# Interface substitutions in a minibinder against a DUF736 protein

The starting design was a 73-residue helical minibinder, modelled against the strands and adjoining loops of a bacterial DUF736 domain-containing protein. All structures and outcomes described here were computed predictions, not experimental measurements.

Target: MALTLGTFTKLVDGSFTGVLKTLNSTANLAIVPVDKASENAPDHRVYAGNGQRYEVGAGWSQVAKSSGETYLNLKIGCPEFGTTWVRARLVKLENPGDDGTTHIALWEPRDR

Starting design: GLSIAELIRYLKRALRNRDRDTAIRLMRYALRNKGMSFSQLFDRLFPYDDDDDDDDDEAFSAFMELKFYLAQQ

Computed backbone of the complex, before any changes:
């Protein structure tokens, strides 16, 4: 079963802002598109900090074969908070949440 | 002098093995002697790879910890 780890809003500039929550920690994150440095390099960077932006992870855009929808594979690690150091999938909600949430981050178990 | 490919191999091994001193020395070498940024180093260490599962989570966590440590210098 996938666990919801966080909620995000996609902004008009293409970035995401939101909150990732584990059992022990809550982190405010921004997920920012970047130009790929190479074919398999990330196309997003993940930042933490409320005015101090430090890179805590990366994202790779993928297209779900079954739906054709774009999602992000995220790899996030922030040792200071002992929290989100695993893979997550950022997926679009069919309908925005009451609070303006447009995307959720799901814990991504290995599917192999 | 190490090539970038050798540097990445040795650094990833050091990170996986929790060899902090070796990892720090290699990260500094990458930054100072090869002119790499942390983001460039990250991209080389952790490319998207379908046949590499999550075995690199330990290396990833160690890299992020040491990056934060070195950034405080």
């Amino acid at each position: 079963m996938a666990l919801t780890l966080g909620t995000f809003t996609k902004l008009v500039d293409g970035s995401f802002t939101g909150v990732l929550k584990t059992l022990n920690s809550t982190a405010n994150l921004a997920i920012v598109p970047v130009d790929k440095a190479s074919e398999n390099a990330p196309d997003h960077r993940v930042y933490a900090g409320n005015g101090q932006r430090y890179e805590v992870g990366a994202g790779w855009s993928q297209v779900a074969k079954s739906s054709g929808e774009t999602y992000l594979n995220l790899k996030i690690g922030c040792p200071e908070f002992g929290t989100t150091w695993v893979r997550a999938r950022l997926v679009k909600l069919e309908n925005p949440g009451d609070d303006g949430t447009t995307h959720i981050a799901l814990w991504e178990p290995r599917d192999r | 002098g190490l090539s970038i490919a050798e540097l990445i191999r040795y650094l990833k091994r050091a990170l996986r093995n929790r060899d902090r001193d070796t990892a720090i020395r290699l990260m500094r070498y990458a930054l100072r002697n090869k002119g790499m940024s942390f983001s460039q180093l990250f991209d080389r260490l952790f490319p998207y790879d379908d046949d590499d599962d999550d075995d690199d989570d330990e290396a990833f966590s160690a890299f992020m910890e040491l990056k934060f440590y070195l950034a405080q210098q």

From binder helix 3, F42 lay against target P42, A58 and W60, D43 formed a salt bridge with target R45, and S39 hydrogen-bonded to target E55. In the following loop, Y48 joined target N40 backbone to backbone, just ahead of a run of aspartates. Helix 4 set F60 against target K75, I76 and G77, M64 against target V56, and F68 against target Y54 and V56.

## 1. D54E and M64Q

Binder D54 grazed target R87 and R110, while M64 rested on target V56. Together, D54E and M64Q were predicted to raise affinity greatly, and the mutant became the current lead.

Q64 hydrogen-bonded to the backbone of target V56 and G77, plausibly satisfying polar groups that methionine could not. E54 only brushed target R110 and R112, but nearby binder D52 gained a salt bridge to target K75. Neither substitution could be credited alone.

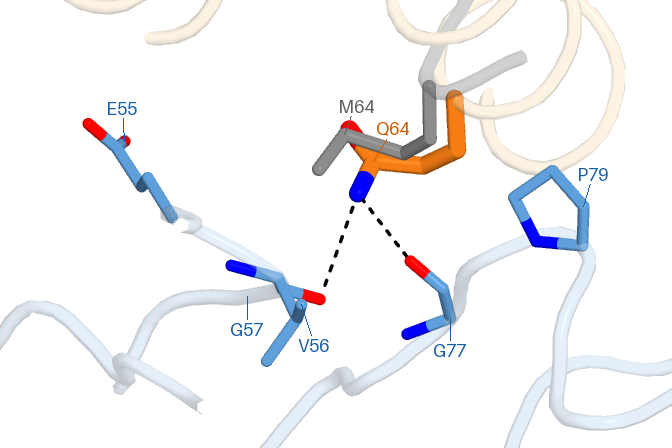
M64Q near target V56 and G77, with the old side chain gray, the new one orange and target residues blue. Here and below, any dashes link polar atoms that lie close in one sampled model; the description keeps to bonds found in a majority of the models.

## 2. D52P

D52P replaced an aspartate that formed salt bridges with target K75 and R110. The mutant was predicted to bind about as strongly as the current lead and was not retained. P52 kept only a backbone hydrogen bond to target R110; a stiffer loop may have offset the lost charge pairing.

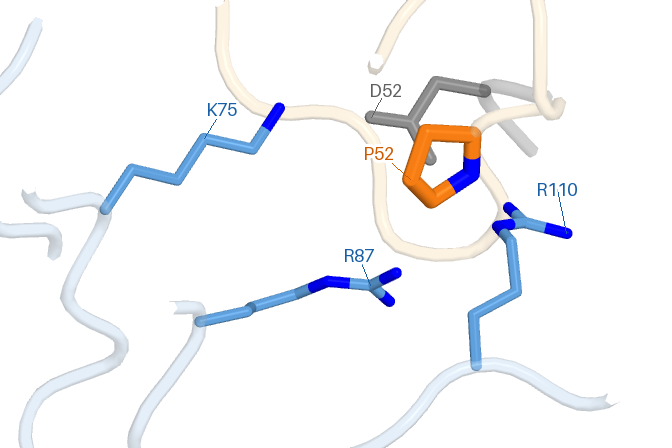
D52P beside target K75, R87 and R110.

## 3. P47A and F60G

Binder P47 touched target N40, and F60 covered target K75, I76, G77 and W85. Introduced into the current lead, P47A and F60G produced a large predicted loss in binding and were discarded. No reliable pose emerged. Removing the phenyl ring probably emptied a packing site, although the proline may also have mattered.

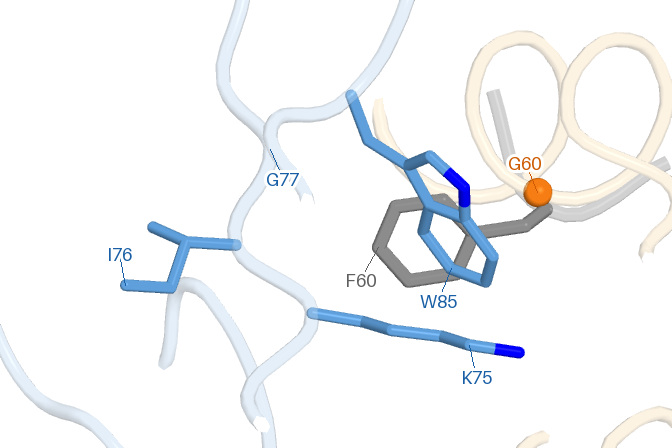
F60G beside target K75, I76, G77 and W85.

## 4. F46V

F46V shortened a loop residue in only marginal contact with target W60. It sharply weakened predicted affinity and was rejected. The binder could no longer be placed confidently, which so light a contact did not explain; the ring perhaps supported the binder's own fold.

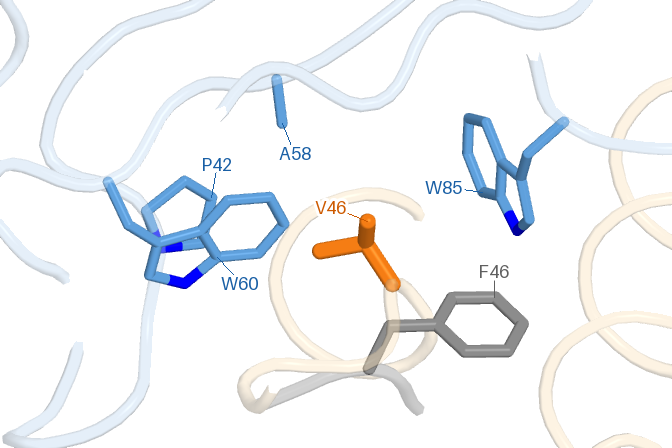
F46V near target P42, A58, W60 and W85.

## 5. R18G, S39R, D52E and S61W

Binder R18 had no stable target partner, S39 hydrogen-bonded to target E55, D52 paired with target K75 and R110, and S61 skimmed target T83 and W85. The four substitutions were predicted to lower affinity greatly and were not kept. Without a dependable pose, the cause remained unresolved.

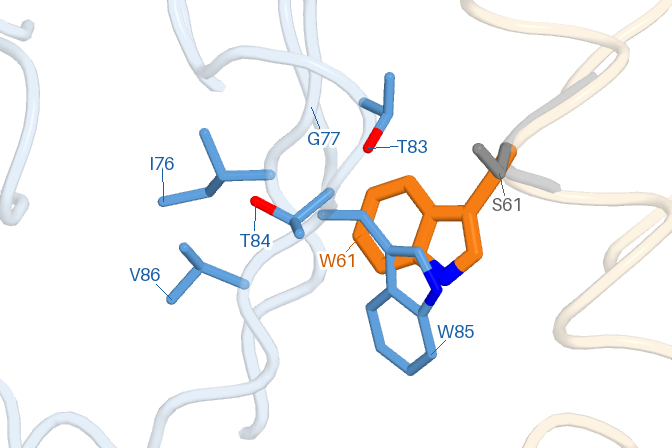
S61W laid onto the earlier design's pose, near target T83, T84 and W85.

## 6. S39R and S61W

S39R and S61W again replaced the serines facing target E55 and W85, respectively. This mutant was predicted to bind far more weakly than the current lead, which stood.

W61 settled against target W85. R39 formed a salt bridge with target E55 but also pressed against target R45, and binder D52 lost its salt bridge to target R110. Repulsion between the arginines was a plausible cause, though this pair did not isolate it.

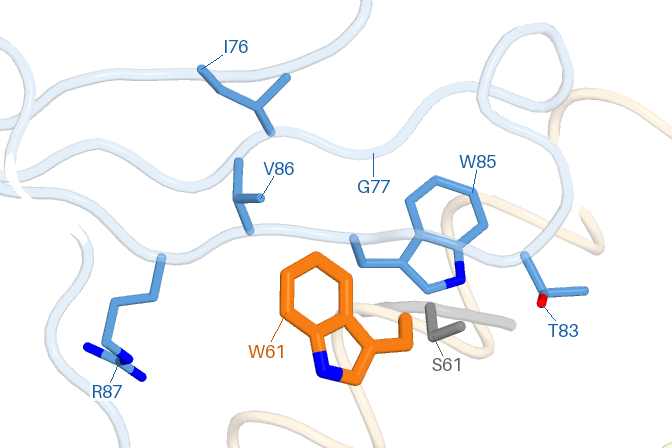
S61W near target G77, T83 and W85.

## 7. D50P

Binder D50 lay in the acidic loop without a lasting target contact. D50P produced a gain in predicted binding and entered the current lead. P50 likewise had no steady partner, so contacts did not explain the gain; proline may have restrained the loop in a suitable shape.

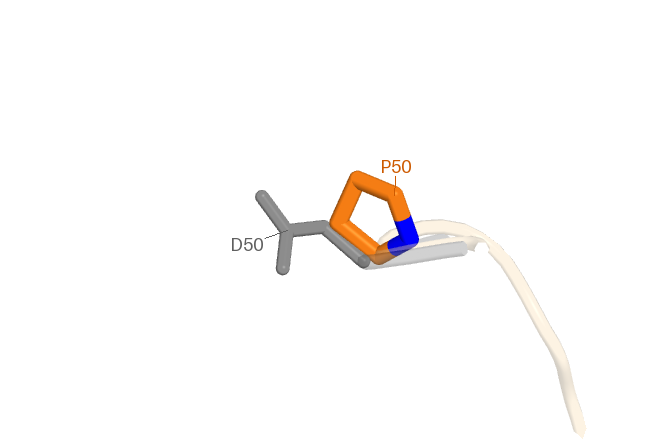
D50P, with no target residue close enough to be drawn.

## 8. F42H, F46Y, D57K and F68I

Binder F42 lay against target P42, A58 and W60, and F46 grazed that tryptophan. D57 touched target W85 and paired with target R110, while F68 contacted target Y54 and P79. The substitutions severely weakened predicted affinity and were dropped. No trustworthy pose remained; poorer hydrophobic packing and a charge reversal beside arginine were both possible causes.

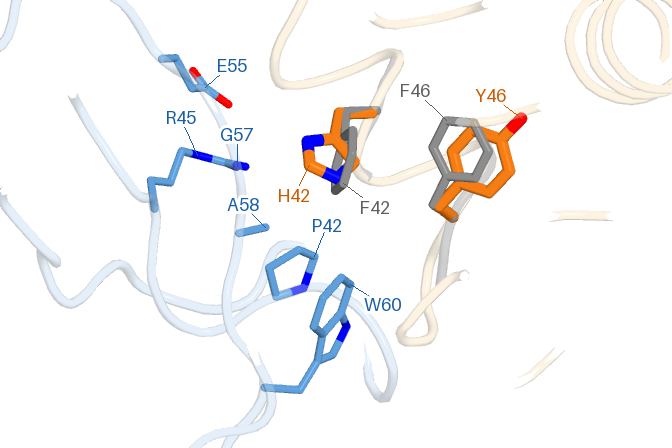
F42H and F46Y laid onto the earlier design's pose, near target P42, A58 and W60.

## 9. D52P

D52P, now alongside P50, again replaced the aspartate paired with target K75 and R110. It was predicted to leave affinity essentially intact, and the current lead was unchanged. The salt bridges disappeared, but binder Y48 gained packing and a hydrogen bond with target N73, possibly in compensation.

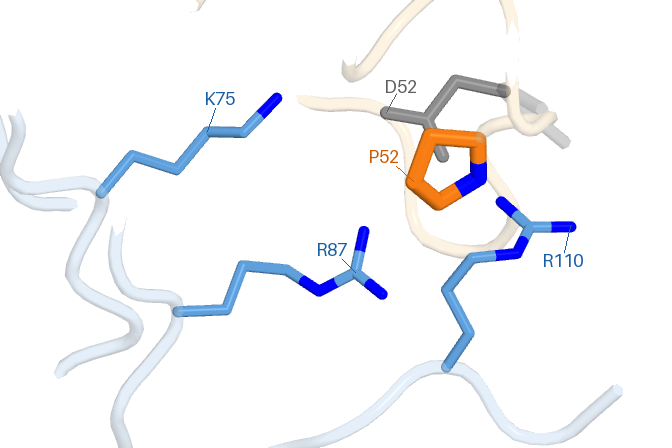
D52P near target K75, R87 and R110.

## 10. Y48N, E54D, D57Q and K67G

Binder Y48 engaged target N40, W60 and Q62; E54 brushed target R110; D57 contacted target W85 and R110; and K67 hydrogen-bonded to the backbone of target E55. The mutant was predicted to bind far more weakly and was set aside. Its placement was uncertain, and the loss of a ring, a salt bridge or a hydrogen bond could each have contributed.

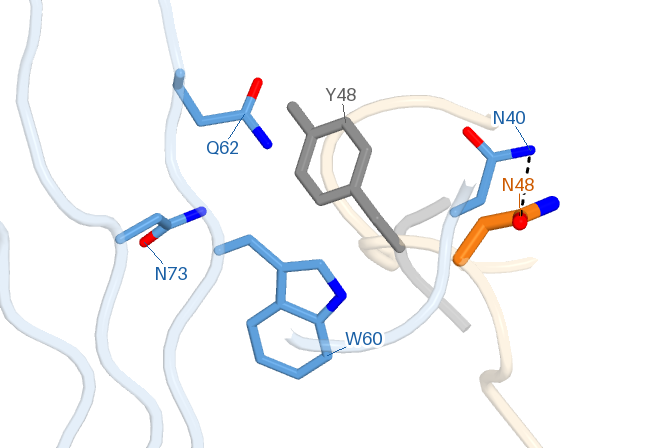
Y48N beside target N40, W60, Q62 and N73.

## 11. Y48W and K67E

Y48W enlarged the ring lying on target W60 and Q62, while K67E replaced the lysine bonded to the backbone of target E55. The pair produced a large loss in predicted binding and was rejected. No convincing pose was found. Tryptophan may have been too bulky, or glutamate, unable to donate that bond, may have been repelled by target E55.

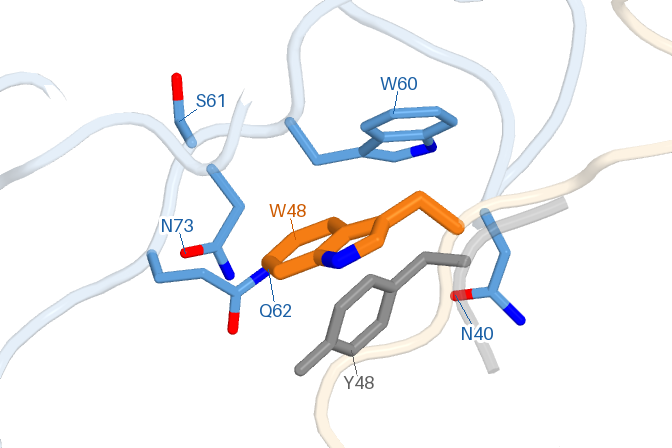
Y48W laid onto the earlier design's pose, near target N40, W60 and Q62.

## 12. D53Q and F68P

Binder D53 made a backbone hydrogen bond to target R110, and F68 leaned on target Y54 and P79. D53Q with F68P greatly weakened modelled affinity and was not carried forward. The binder had no reliable placement. Proline probably disturbed helix 4 besides removing the ring, although D53Q could not be excluded.

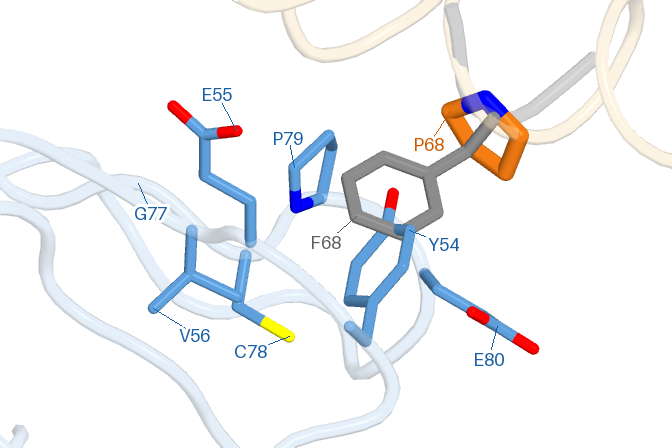
F68P near target Y54, V56 and P79.

## 13. S61W

S61W alone replaced the serine that lightly touched target T83 and W85. It was predicted to raise affinity and joined the current lead.

The indole spread across target G77, C78, T83, T84 and W85, apparently covering a surface that serine was too small to fill. Binder D57 also gained a salt bridge to target K75. In retrospect, this pointed to S39R as the liability in mutant 6.

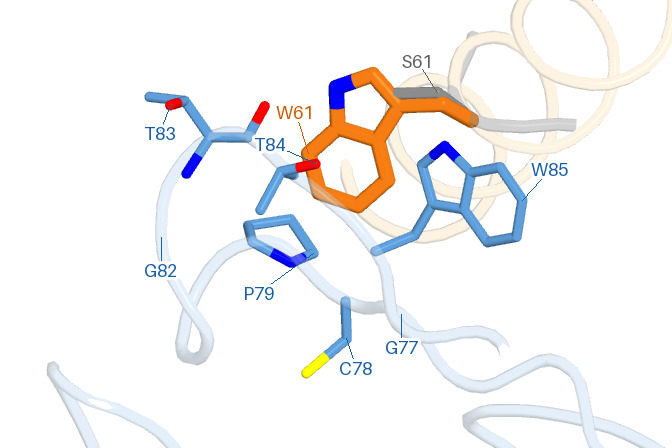
S61W among target G77, C78, T83, T84 and W85.

## 14. N33E

N33E altered a helix 2 residue with no persistent target contact. The mutant was predicted to bind about as strongly as the current lead and was not adopted. E33 found no partner either, consistent with a position outside the interface.

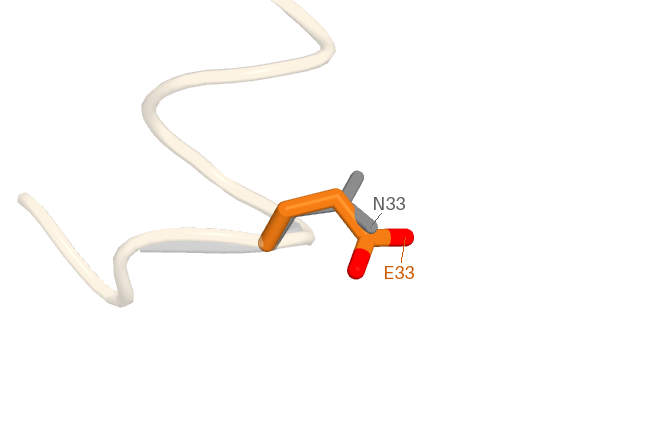
N33E, with no target residue near enough to be shown.

## 15. F60W

F60W enlarged the binder ring seated on target K75, I76 and W85. It produced a large predicted loss in binding and was discarded. The tryptophan reached the same residues, but binder D52 lost its salt bridge to target K75, W61 its contact with target C78, and D43 its contact with target A37. The extra bulk probably displaced other parts of the interface.

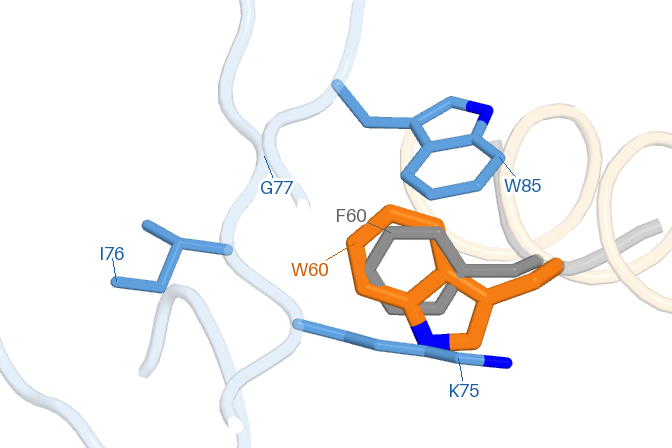
F60W against target K75, I76, G77 and W85.

## 16. D52Q

D52Q neutralized the aspartate paired with target K75 and R110. It weakened predicted affinity and was not retained. Q52 hydrogen-bonded to target K75 and kept the backbone bond to target R110, but made no salt bridges. Unlike proline, glutamine presumably offered no rigidity in exchange for the charge.

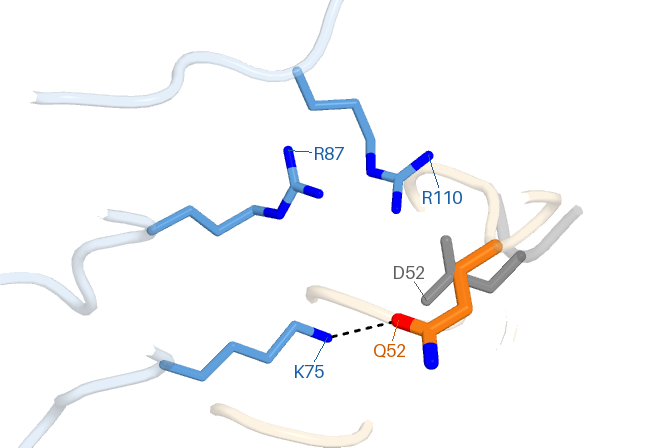
D52Q beside target K75, R87 and R110.

## 17. D52P, E65Q, L66I and A71L

Binder D52 still paired with target K75 and R110, whereas E65, L66 and A71 in helix 4 had no stable target contacts. The four substitutions were predicted to raise affinity, and all entered the current lead.

P52 kept the backbone bond to target R110, and Q65 just reached target P79. Binder Y48 engaged target N73, and D51 gained a salt bridge to target R112. D52P alone had been neutral in earlier backgrounds, and the gain could not be assigned to one substitution.

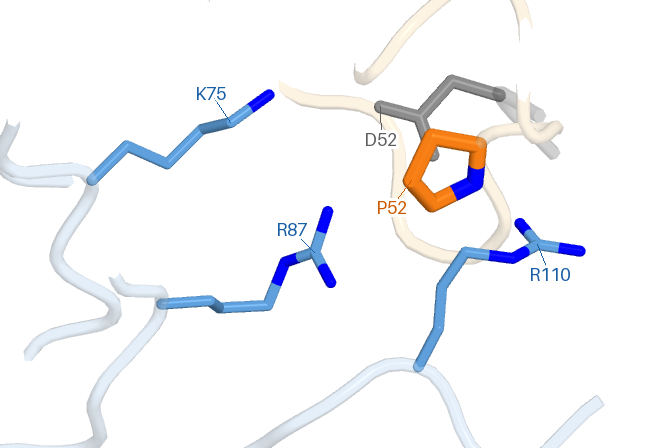
D52P with target K75, R87 and R110.

## 18. E54S

E54S replaced a helix 4 glutamate that only grazed target R110. The mutant was predicted to bind far more weakly and was rejected. S54 had no steady partner, and binder W61 lost a hydrogen bond to the backbone of target T83. These changes hardly explained so large a loss; glutamate may have stabilized the helix or attracted nearby target arginines.

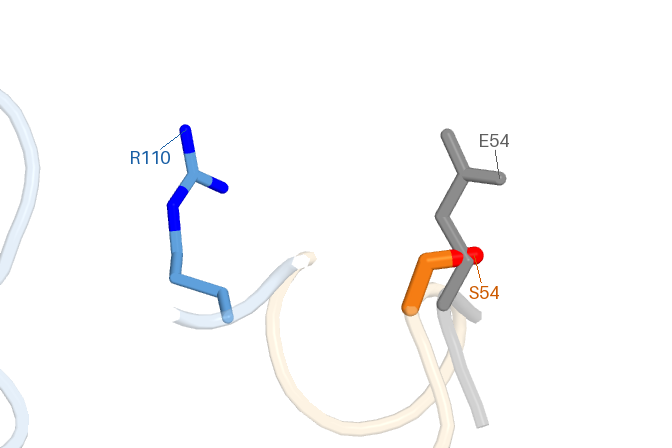
E54S near target R110.

## 19. Y48I and F60L

Binder Y48 contacted target N40, W60, Q62 and N73, while F60 rested on target K75, I76 and W85. Y48I and F60L produced a large loss in predicted binding and were dropped. No secure pose resulted, suggesting that a branched aliphatic side chain could not replace the ring at one or both sites.

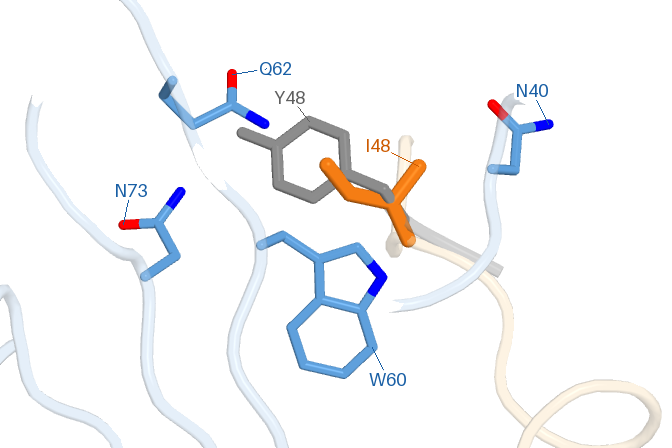
Y48I beside target N40, W60, Q62 and N73.

## The final design and the target's preferences

Mutant 17 was the best design overall, carrying D50P, D52P, D54E, S61W, M64Q, E65Q, L66I and A71L. It had a confidently modelled interface and was predicted to bind far more strongly than the starting design.

Final design: GLSIAELIRYLKRALRNRDRDTAIRLMRYALRNKGMSFSQLFDRLFPYDPDPDEDDDEAFWAFQQIKFYLLQQ

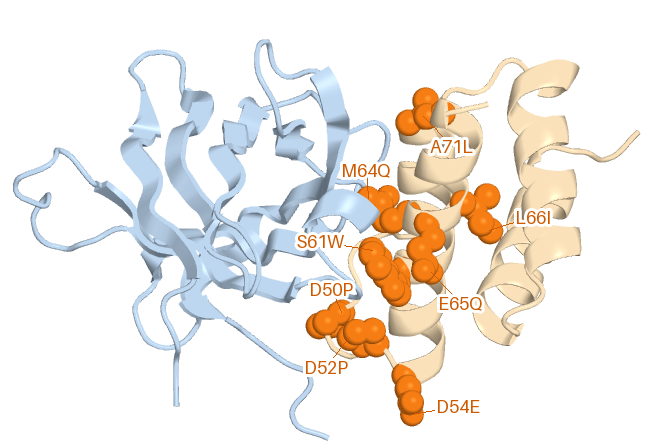
The final complex, with the target pale blue, the binder pale orange and side chains that differ from the start as orange spheres.

The predictions favored an interface carried by the binder aromatics F42, Y48, F60, W61 and F68. Single substitutions supported tryptophan over serine at 61, phenylalanine over tryptophan at 60, and phenylalanine over valine at the peripheral position 46. Evidence for the other rings came from contacts and combined substitutions.

Around this core, the favored design used Q64 and K67 to hydrogen-bond to the target backbone, a small S39 to reach target E55, and acidic D43, D51, E54 and D57 to face target arginines. In the binder loop, proline was favored at 50 and tolerated at 52. The predictions argued against stripping the interface rings, and against arginine at 39, glutamine at 52 or serine at 54.